The target is an HPr family phosphocarrier protein from Eubacteriales, possibly a single domain of it, and the binder is a 120-residue nanobody. The site is a largely hydrophobic helical surface bordered by loops and acidic residues. All structures and binding effects described here are predicted by computation rather than measured.

Target sequence: MTTYEIHLDTVQNFSDYIYMLEHFSFRGMIRAGKCYMEPGDLISLFECALGDTFLLQINCGDRDELDALEEYLRQTGLLLEYRCIA

Starting nanobody: QVQLQESGGGLVQAGGSLRLSCAASGSIFSHHIMGWYRQAPGKQRELVAAISSSGKTLYANSVKGRFTISRDNAANTVYLQMNSLKPEDTAVYYCNVLDLGGGLLEGPYWGQGTQVTVSS

The two are predicted to dock like this:
């Protein structure tokens, strides 16, 4: 399981996040404080995580797809920090 | 059916301030995400600020630090406080309900808007 710390602070950040959902295939969960939600639950994301930092937890999967996702997250500035996984 | 009416626009000098208001009809205002958009002549409409039902906010980079979105759920009204206005902020400003549209961050209820003109 890989955990990413995601930054959603601007309209552009949110648009880039939505693009990620449309163009990458993964299974995961978002944790934003006390809130837990599916990565695609945009309304909950807006209500719980917007203007803040949250954790995107992705289950183990295709390594090539994860590498592409990580590069996308860095390139867009959505990724604040790669959080360790044991 | 939701109807939205924008007001508070006007002519202001650069560096000035304006406060826009968006009055909504309908009983579901407090459960929805509201936003302010603007459209300058010859340009596409762009989202500049949004506020969730719980008060979380989002801003376009071009207005962050200068604009503040707020809401009064009891009055079914959304506000946009615009400070440090620049000529680039000249546009027709619209509000809408972001989570009822057919697309991402695109509301369905476009009104006439309110004109903001910033002179140098």
């Amino acid at each position: 399981m890989t955990t990413y710390e995601i930054h959603l602070d601007t309209v552009q950040n949110f648009s880039d996040y939505i693009y990620m959902l449309e163009h990458f295939s993964f299974r995961g969960m978002i944790r934003a404080g006390k809130c837990y939600m599916e990565p695609g639950d945009l309304i909950s994301l807006f209500e719980c995580a917007l203007g803040d930092t949250f954790l995107l937890q992705i289950n183990c999967g295709d390594r090539d797809e994860l590498d592409a996702l990580e590069e996308y997250l860095r390139q867009t500035g959505l990724l604040l920090e790669y959080r360790c996984i044991a | 059916q939701v109807q939205l009416q924008e007001s508070g626009g006007g002519l202001v000098q650069a560096g000035g301030s304006l406060r826009l208001s968006c009055a909504a009809s309908g009983s579901i205002f407090s459960h929805h995400i509201m936003g302010w958009y603007r459209q300058a002549p010859g340009k596409q409409r762009e989202l500049v600020a949004a506020i969730s039902s719980s008060g979380k906010t989002l801003y376009a980079n071009s207005v962050k630090g200068r604009f503040t979105i707020s809401r009064d759920n009891a009055a079914n009204t959304v506000y946009l406080q615009m400070n440090s206005l620049k000529p680039e902020d000249t546009a027709v400003y619209y509000c809408n309900v972001l989570d009822l549209g057919g697309g991402l961050l695109e509301g369905p209820y476009w009104g006439q808007g309110t004109q903001v003109t910033v002179s140098s």

Numbering is sequential along each chain. Initially, the nanobody's CDR2 lies across target V11, F46 and E47, CDR1 meets F46, and CDR3 reaches F14, L42 and I43. Each step makes replacements in the parent, the best nanobody so far, which changes only when a variant outperforms it.

## Step 1: Positions 104 and 105

L104→I and L105→D alter CDR3 leucines that both touch target F14, with L104 also reaching L42. The variant is predicted to bind about as well as the parent, which stays. Neither new residue holds a contact, but the pose shifts, bringing binder I33 against target I43 and binder L98 against F14, perhaps in compensation.

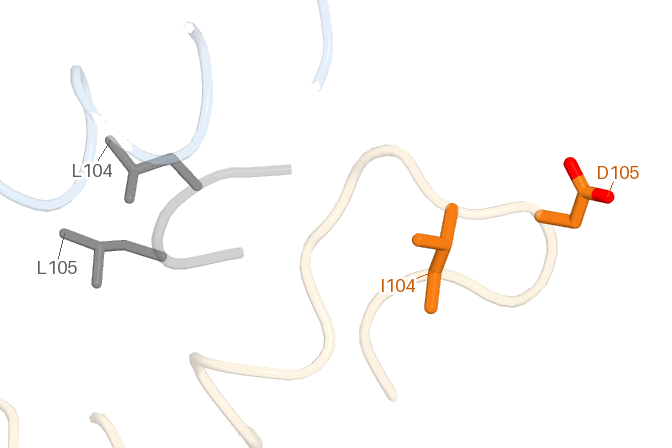
L104→I and L105→D with the parent overlaid on the new pose, old side chains gray and new ones orange; target residues, blue in these close-ups, are too distant to appear. Dashes in these pictures mark polar contacts in a single prediction; the text counts only contacts that most of the models share.

## Step 2: Positions 33 and 53

I33→F changes a CDR1 residue resting on target F46, and S53→F removes a CDR2 serine hydrogen-bonded to target E47. The predicted effect on binding is strongly favorable, and this variant becomes the parent. F33 covers F46 and E47, while F53 only grazes E47. Binder K56 gains contact with F46 and E47, and binder L100 with target L42. Broader packing may outweigh the lost hydrogen bonds, though neither replacement can be credited alone.

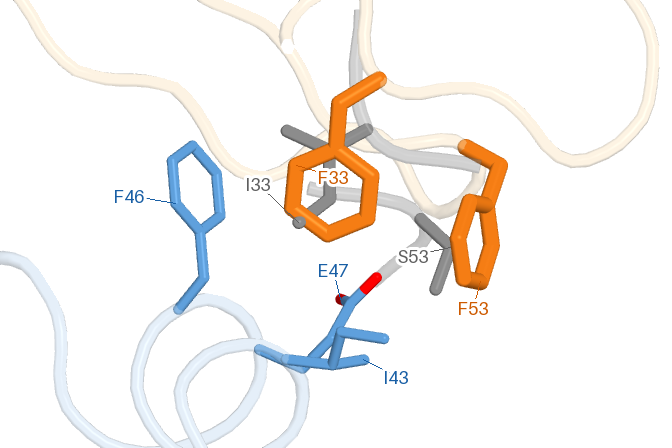
I33→F and S53→F beside target I43, F46 and E47.

## Step 3: Positions 98 and 100

In CDR3, L98→W enlarges a residue that skims target F46, and L100→Y one that sits against L42, I43 and F46. Relative to the parent, the pair seems to strongly disfavor the modelled complex. No reliable pose emerges; the rings may be too bulky for space that suits leucine.

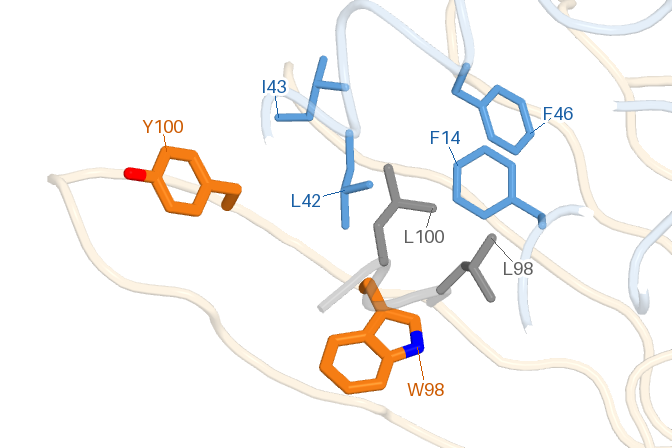
L98→W and L100→Y overlaid on the parent's pose, near target F14, L42, I43 and F46.

## Step 4: Positions 32 and 33

H32→N changes a CDR1 residue without lasting target contact, while F33→I removes the ring lying on target F46 and E47. The variant is predicted to be a much weaker binder and cannot be placed confidently. Lost packing or an altered loop shape could be responsible.

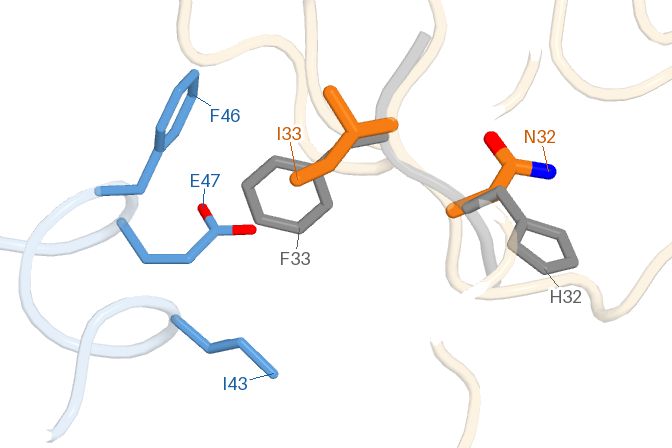
H32→N and F33→I overlaid on the parent's pose, near target I43, F46 and E47.

## Step 5: Positions 33, 53 and 104

F33→I again removes that ring, now alongside F53→R, at the fringe of target E47, and L104→R, where leucine touches target F14, S15 and I18. The computed effect is favorable, and all three replacements enter the new parent.

I33 keeps F46, R53 only brushes E47, R104 has no stable partner, and binder L100 gains target F14. These contacts do not readily explain the gain, although added positive charge may suit this acidic target. Isoleucine is evidently acceptable at 33 here, which casts suspicion on H32→N in step 4.

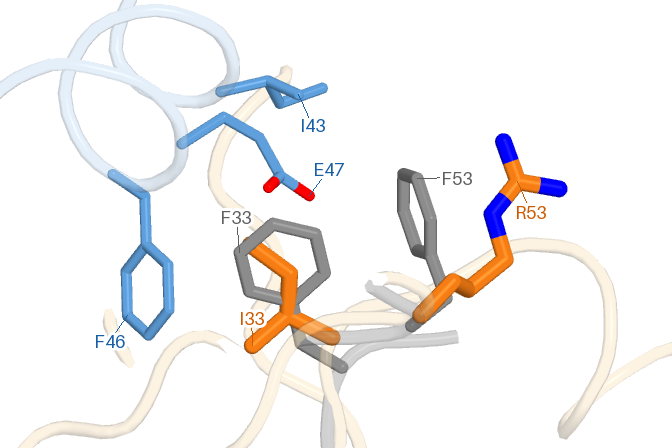
F33→I and F53→R beside target I43, F46 and E47.

## Step 6: Positions 54 and 98

S54→A removes a CDR2 hydroxyl bonded to target E47, and L98→F enlarges the residue skimming F46. Together they are predicted to strongly disfavor complex formation, leaving no dependable pose. Alanine cannot supply the side-chain hydrogen bond, and an aromatic residue at 98 may crowd the interface.

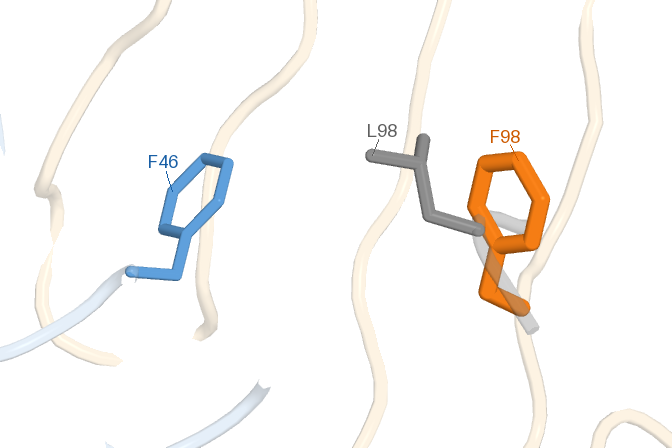
L98→F overlaid on the parent's pose, near target F46.

## Step 7: Positions 33 and 57

I33→L reshapes a contact with target F46, while T57→W enlarges a CDR2 residue just reaching target L50. The variant is a weaker binder in the prediction. L33 adds target I43, but W57 makes only glancing contacts. Binder L100 loses F46 and binder L105 loses target S15, suggesting that CDR3 sits less snugly.

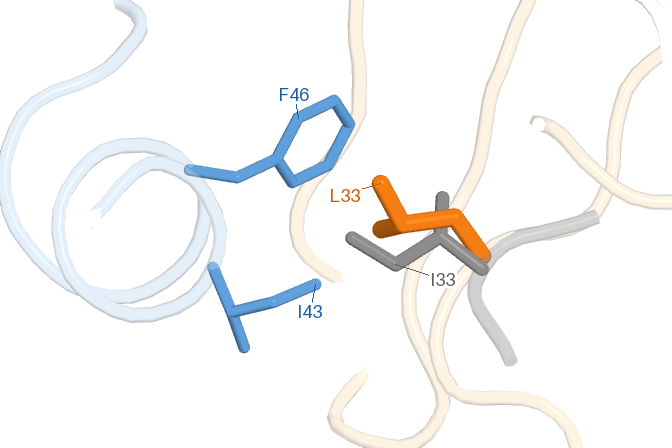
I33→L beside target I43 and F46.

## Step 8: Positions 33 and 56

I33→G deletes a side chain touching target F46, and K56→R changes a CDR2 lysine lying along F46 and E47. The predicted effect is unfavorable. R56 hydrogen-bonds to the backbone of target E47 and L50, and binder R53 and S54 gain backbone hydrogen bonds with E47. However, neither G33 nor R56 holds F46, so polar gains apparently fail to repay lost hydrophobic cover.

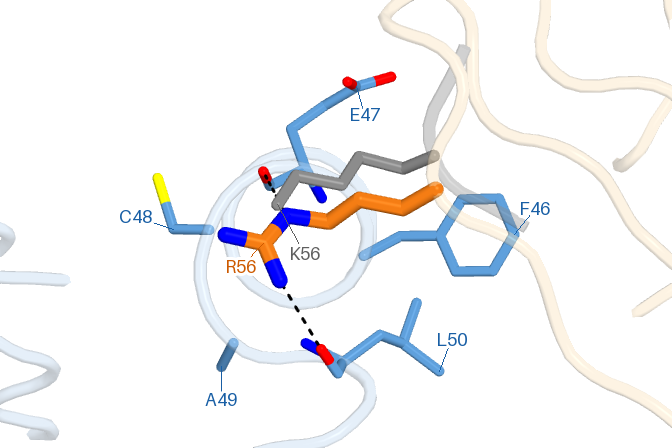
K56→R beside target F46, E47 and L50.

## Step 9: Positions 58 and 105

L58→I alters the CDR2 residue nestled among target T10, V11, F14, F46 and L50, while L105→E replaces a contact with F14, S15 and I18. In the model, the pair strongly disfavors association. I58 retains the leucine's partners, but E105 disengages and binder L100 loses F46. A carboxylate probably suits this mostly nonpolar patch poorly, although D105 was tolerated in step 1's shifted pose.

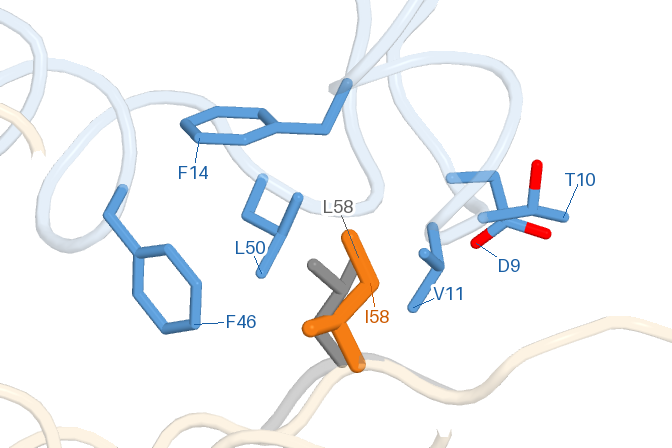
L58→I among target D9, T10, V11, F14, F46 and L50.

## Step 10: Positions 50, 53 and 58

Within CDR2, A50→Y enlarges a contact with target F46, R53→G removes a side chain grazing E47, and L58→Y alters the leucine between V11, F14 and F46. Predicted binding is far weaker, with no trustworthy pose. The tyrosines plausibly overfill the interface's center.

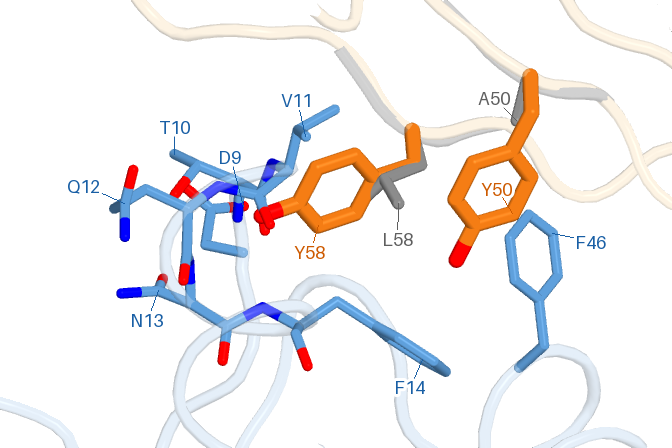
A50→Y and L58→Y overlaid on the parent's pose, near target V11, F14 and F46.

## Step 11: Positions 52, 58 and 101

S52→R replaces a CDR2 serine that touches target F46 and hydrogen-bonds to E47. L58→F changes the same central leucine, and G101→L adds bulk where CDR3 skirts target I43. The computed verdict is strongly unfavorable, and the pose is uncertain. Every replacement is larger, so crowding is a reasonable guess.

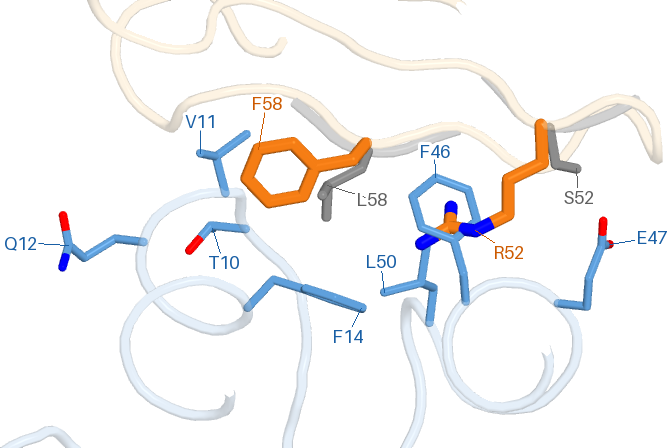
S52→R and L58→F overlaid on the parent's pose, near target V11, F14, F46 and E47.

## Step 12: Positions 33 and 58

I33→D and L58→N make polar two residues that both contact target F46. They are predicted to strongly disfavor the complex, and no convincing arrangement appears. Burying polar groups against a hydrophobic surface is probably costly, and D33 may also repel target E47.

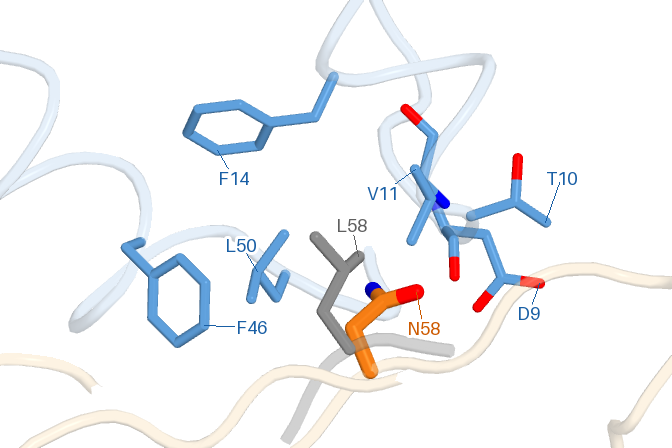
L58→N overlaid on the parent's pose, near target V11, F14, F46 and L50.

## Step 13: Positions 50, 54 and 103

A50→T alters a contact with target F46, S54→K replaces a hydrogen-bond donor to E47, and G103→Q changes a CDR3 glycine lightly touching target I18, E22 and L42. The variant is expected to bind much more weakly. T50 keeps F46 and Q103 meets L42, but K54 touches E47 without bonding, and binder A60 loses target V11. The missing hydrogen bond may contribute, as in step 6.

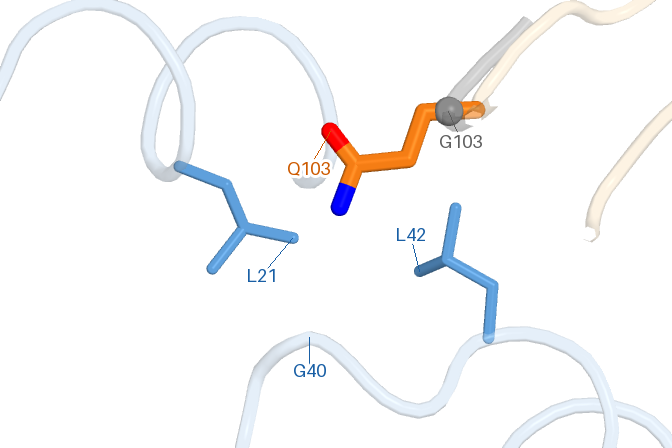
G103→Q beside target L21, G40 and L42.

## Step 14: Positions 59 and 105

Y59→F changes a CDR2 residue whose backbone hydrogen-bonds to that of target V11, and L105→W enlarges the leucine against F14, S15 and I18. The predicted effect is strongly unfavorable. The backbone bond survives, but W105 finds no lasting contact and binder L100 loses F46. As in step 9, replacing L105 may unseat CDR3.

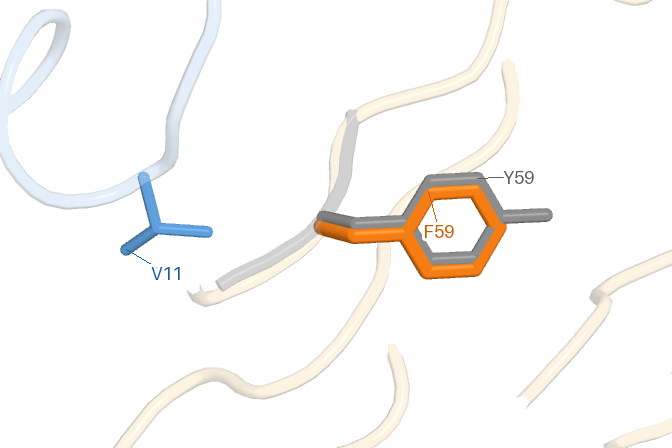
Y59→F beside target V11.

## Step 15: Positions 33, 56 and 101

I33→G and K56→R again replace residues touching target F46, joined by G101→T at the edge of target I43. The combination strongly disfavors the modelled complex. R56 bonds to the backbone of target E47, C48 and L50, yet binder L58 loses F46, and T101 merely brushes I43. The loss exceeds that in step 8, suggesting that threonine adds its own cost.

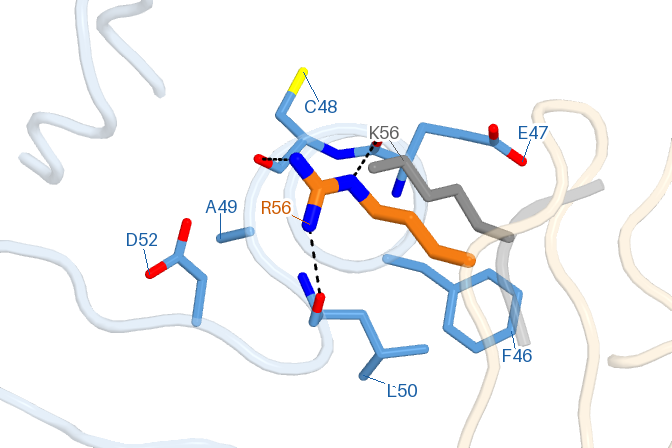
K56→R beside target E47, C48 and L50.

## Step 16: Positions 50 and 100

A50→L enlarges a contact with target F46, while L100→I reshapes the residue spanning F14, L42, I43 and F46. The variant is predicted to be a far weaker binder. Binder L50 reaches target V11, F14 and F46, but I100 retains only I43, and binder A60 loses V11. Isoleucine's earlier branching may shorten its reach, or the larger residue at 50 may wedge the surfaces apart.

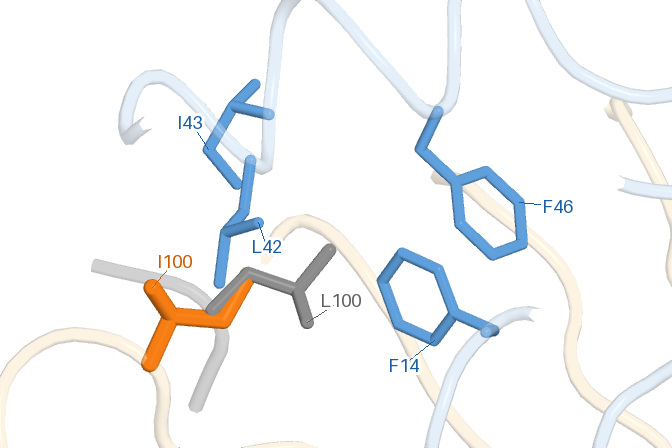
L100→I beside target F14, L42, I43 and F46.

## Step 17: Positions 99, 101 and 106

In CDR3, D99→T and E106→R replace acids without persistent target contacts, and G101→R alters the glycine skirting target I43. The computed effect is strongly unfavorable, with no credible pose. Positive charge is evidently not enough, and the loop may depend on glycine's flexibility or on these acids for its shape.

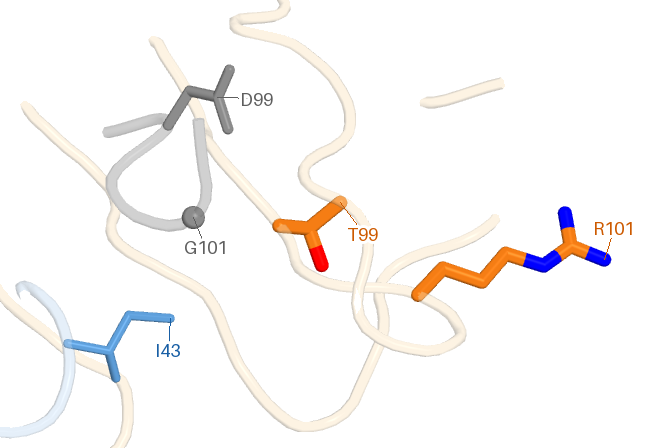
D99→T and G101→R overlaid on the parent's pose, near target I43.

## The resulting design

The best design comes from step 5 and differs from the start only by S53→R and L104→R. It is predicted to bind far better, with moderate confidence in the modelled interface.

Final nanobody: QVQLQESGGGLVQAGGSLRLSCAASGSIFSHHIMGWYRQAPGKQRELVAAISRSGKTLYANSVKGRFTISRDNAANTVYLQMNSLKPEDTAVYYCNVLDLGGGRLEGPYWGQGTQVTVSS

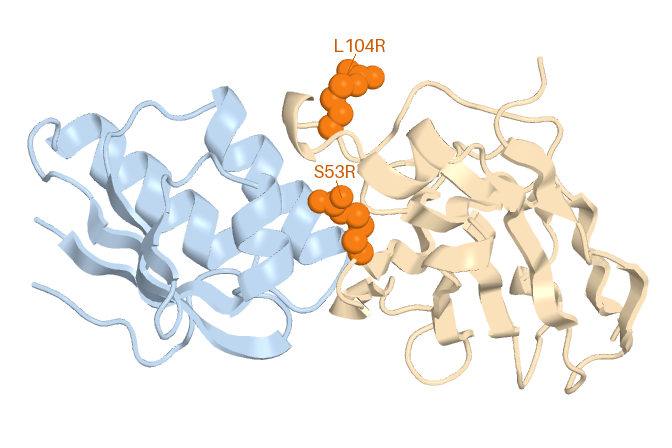
The final complex, with the target pale blue, the binder pale orange and side chains differing from the start as orange spheres.

The predictions favor close hydrophobic cover of target F46 and F14. On the binder, this means a small A50, isoleucine or phenylalanine at 33, and leucines at 58, 100 and 105, with K56 also lying across F46. Binder S52 and S54 supply short hydrogen-bond donors to target E47. At the other edge, binder L47, A60 and the Y59 backbone hold target V11, and binder K64 forms a salt bridge with target D9. Arginine is accommodated at the peripheral positions 53 and 104.

Because replacements were always combined, individual preferences remain inferences. The predictions nonetheless argue against added bulk at binder positions 50, 58, 98 and 100, polar groups at 33 and 58, replacing G101, and trading cover of target F46 for extra hydrogen bonds.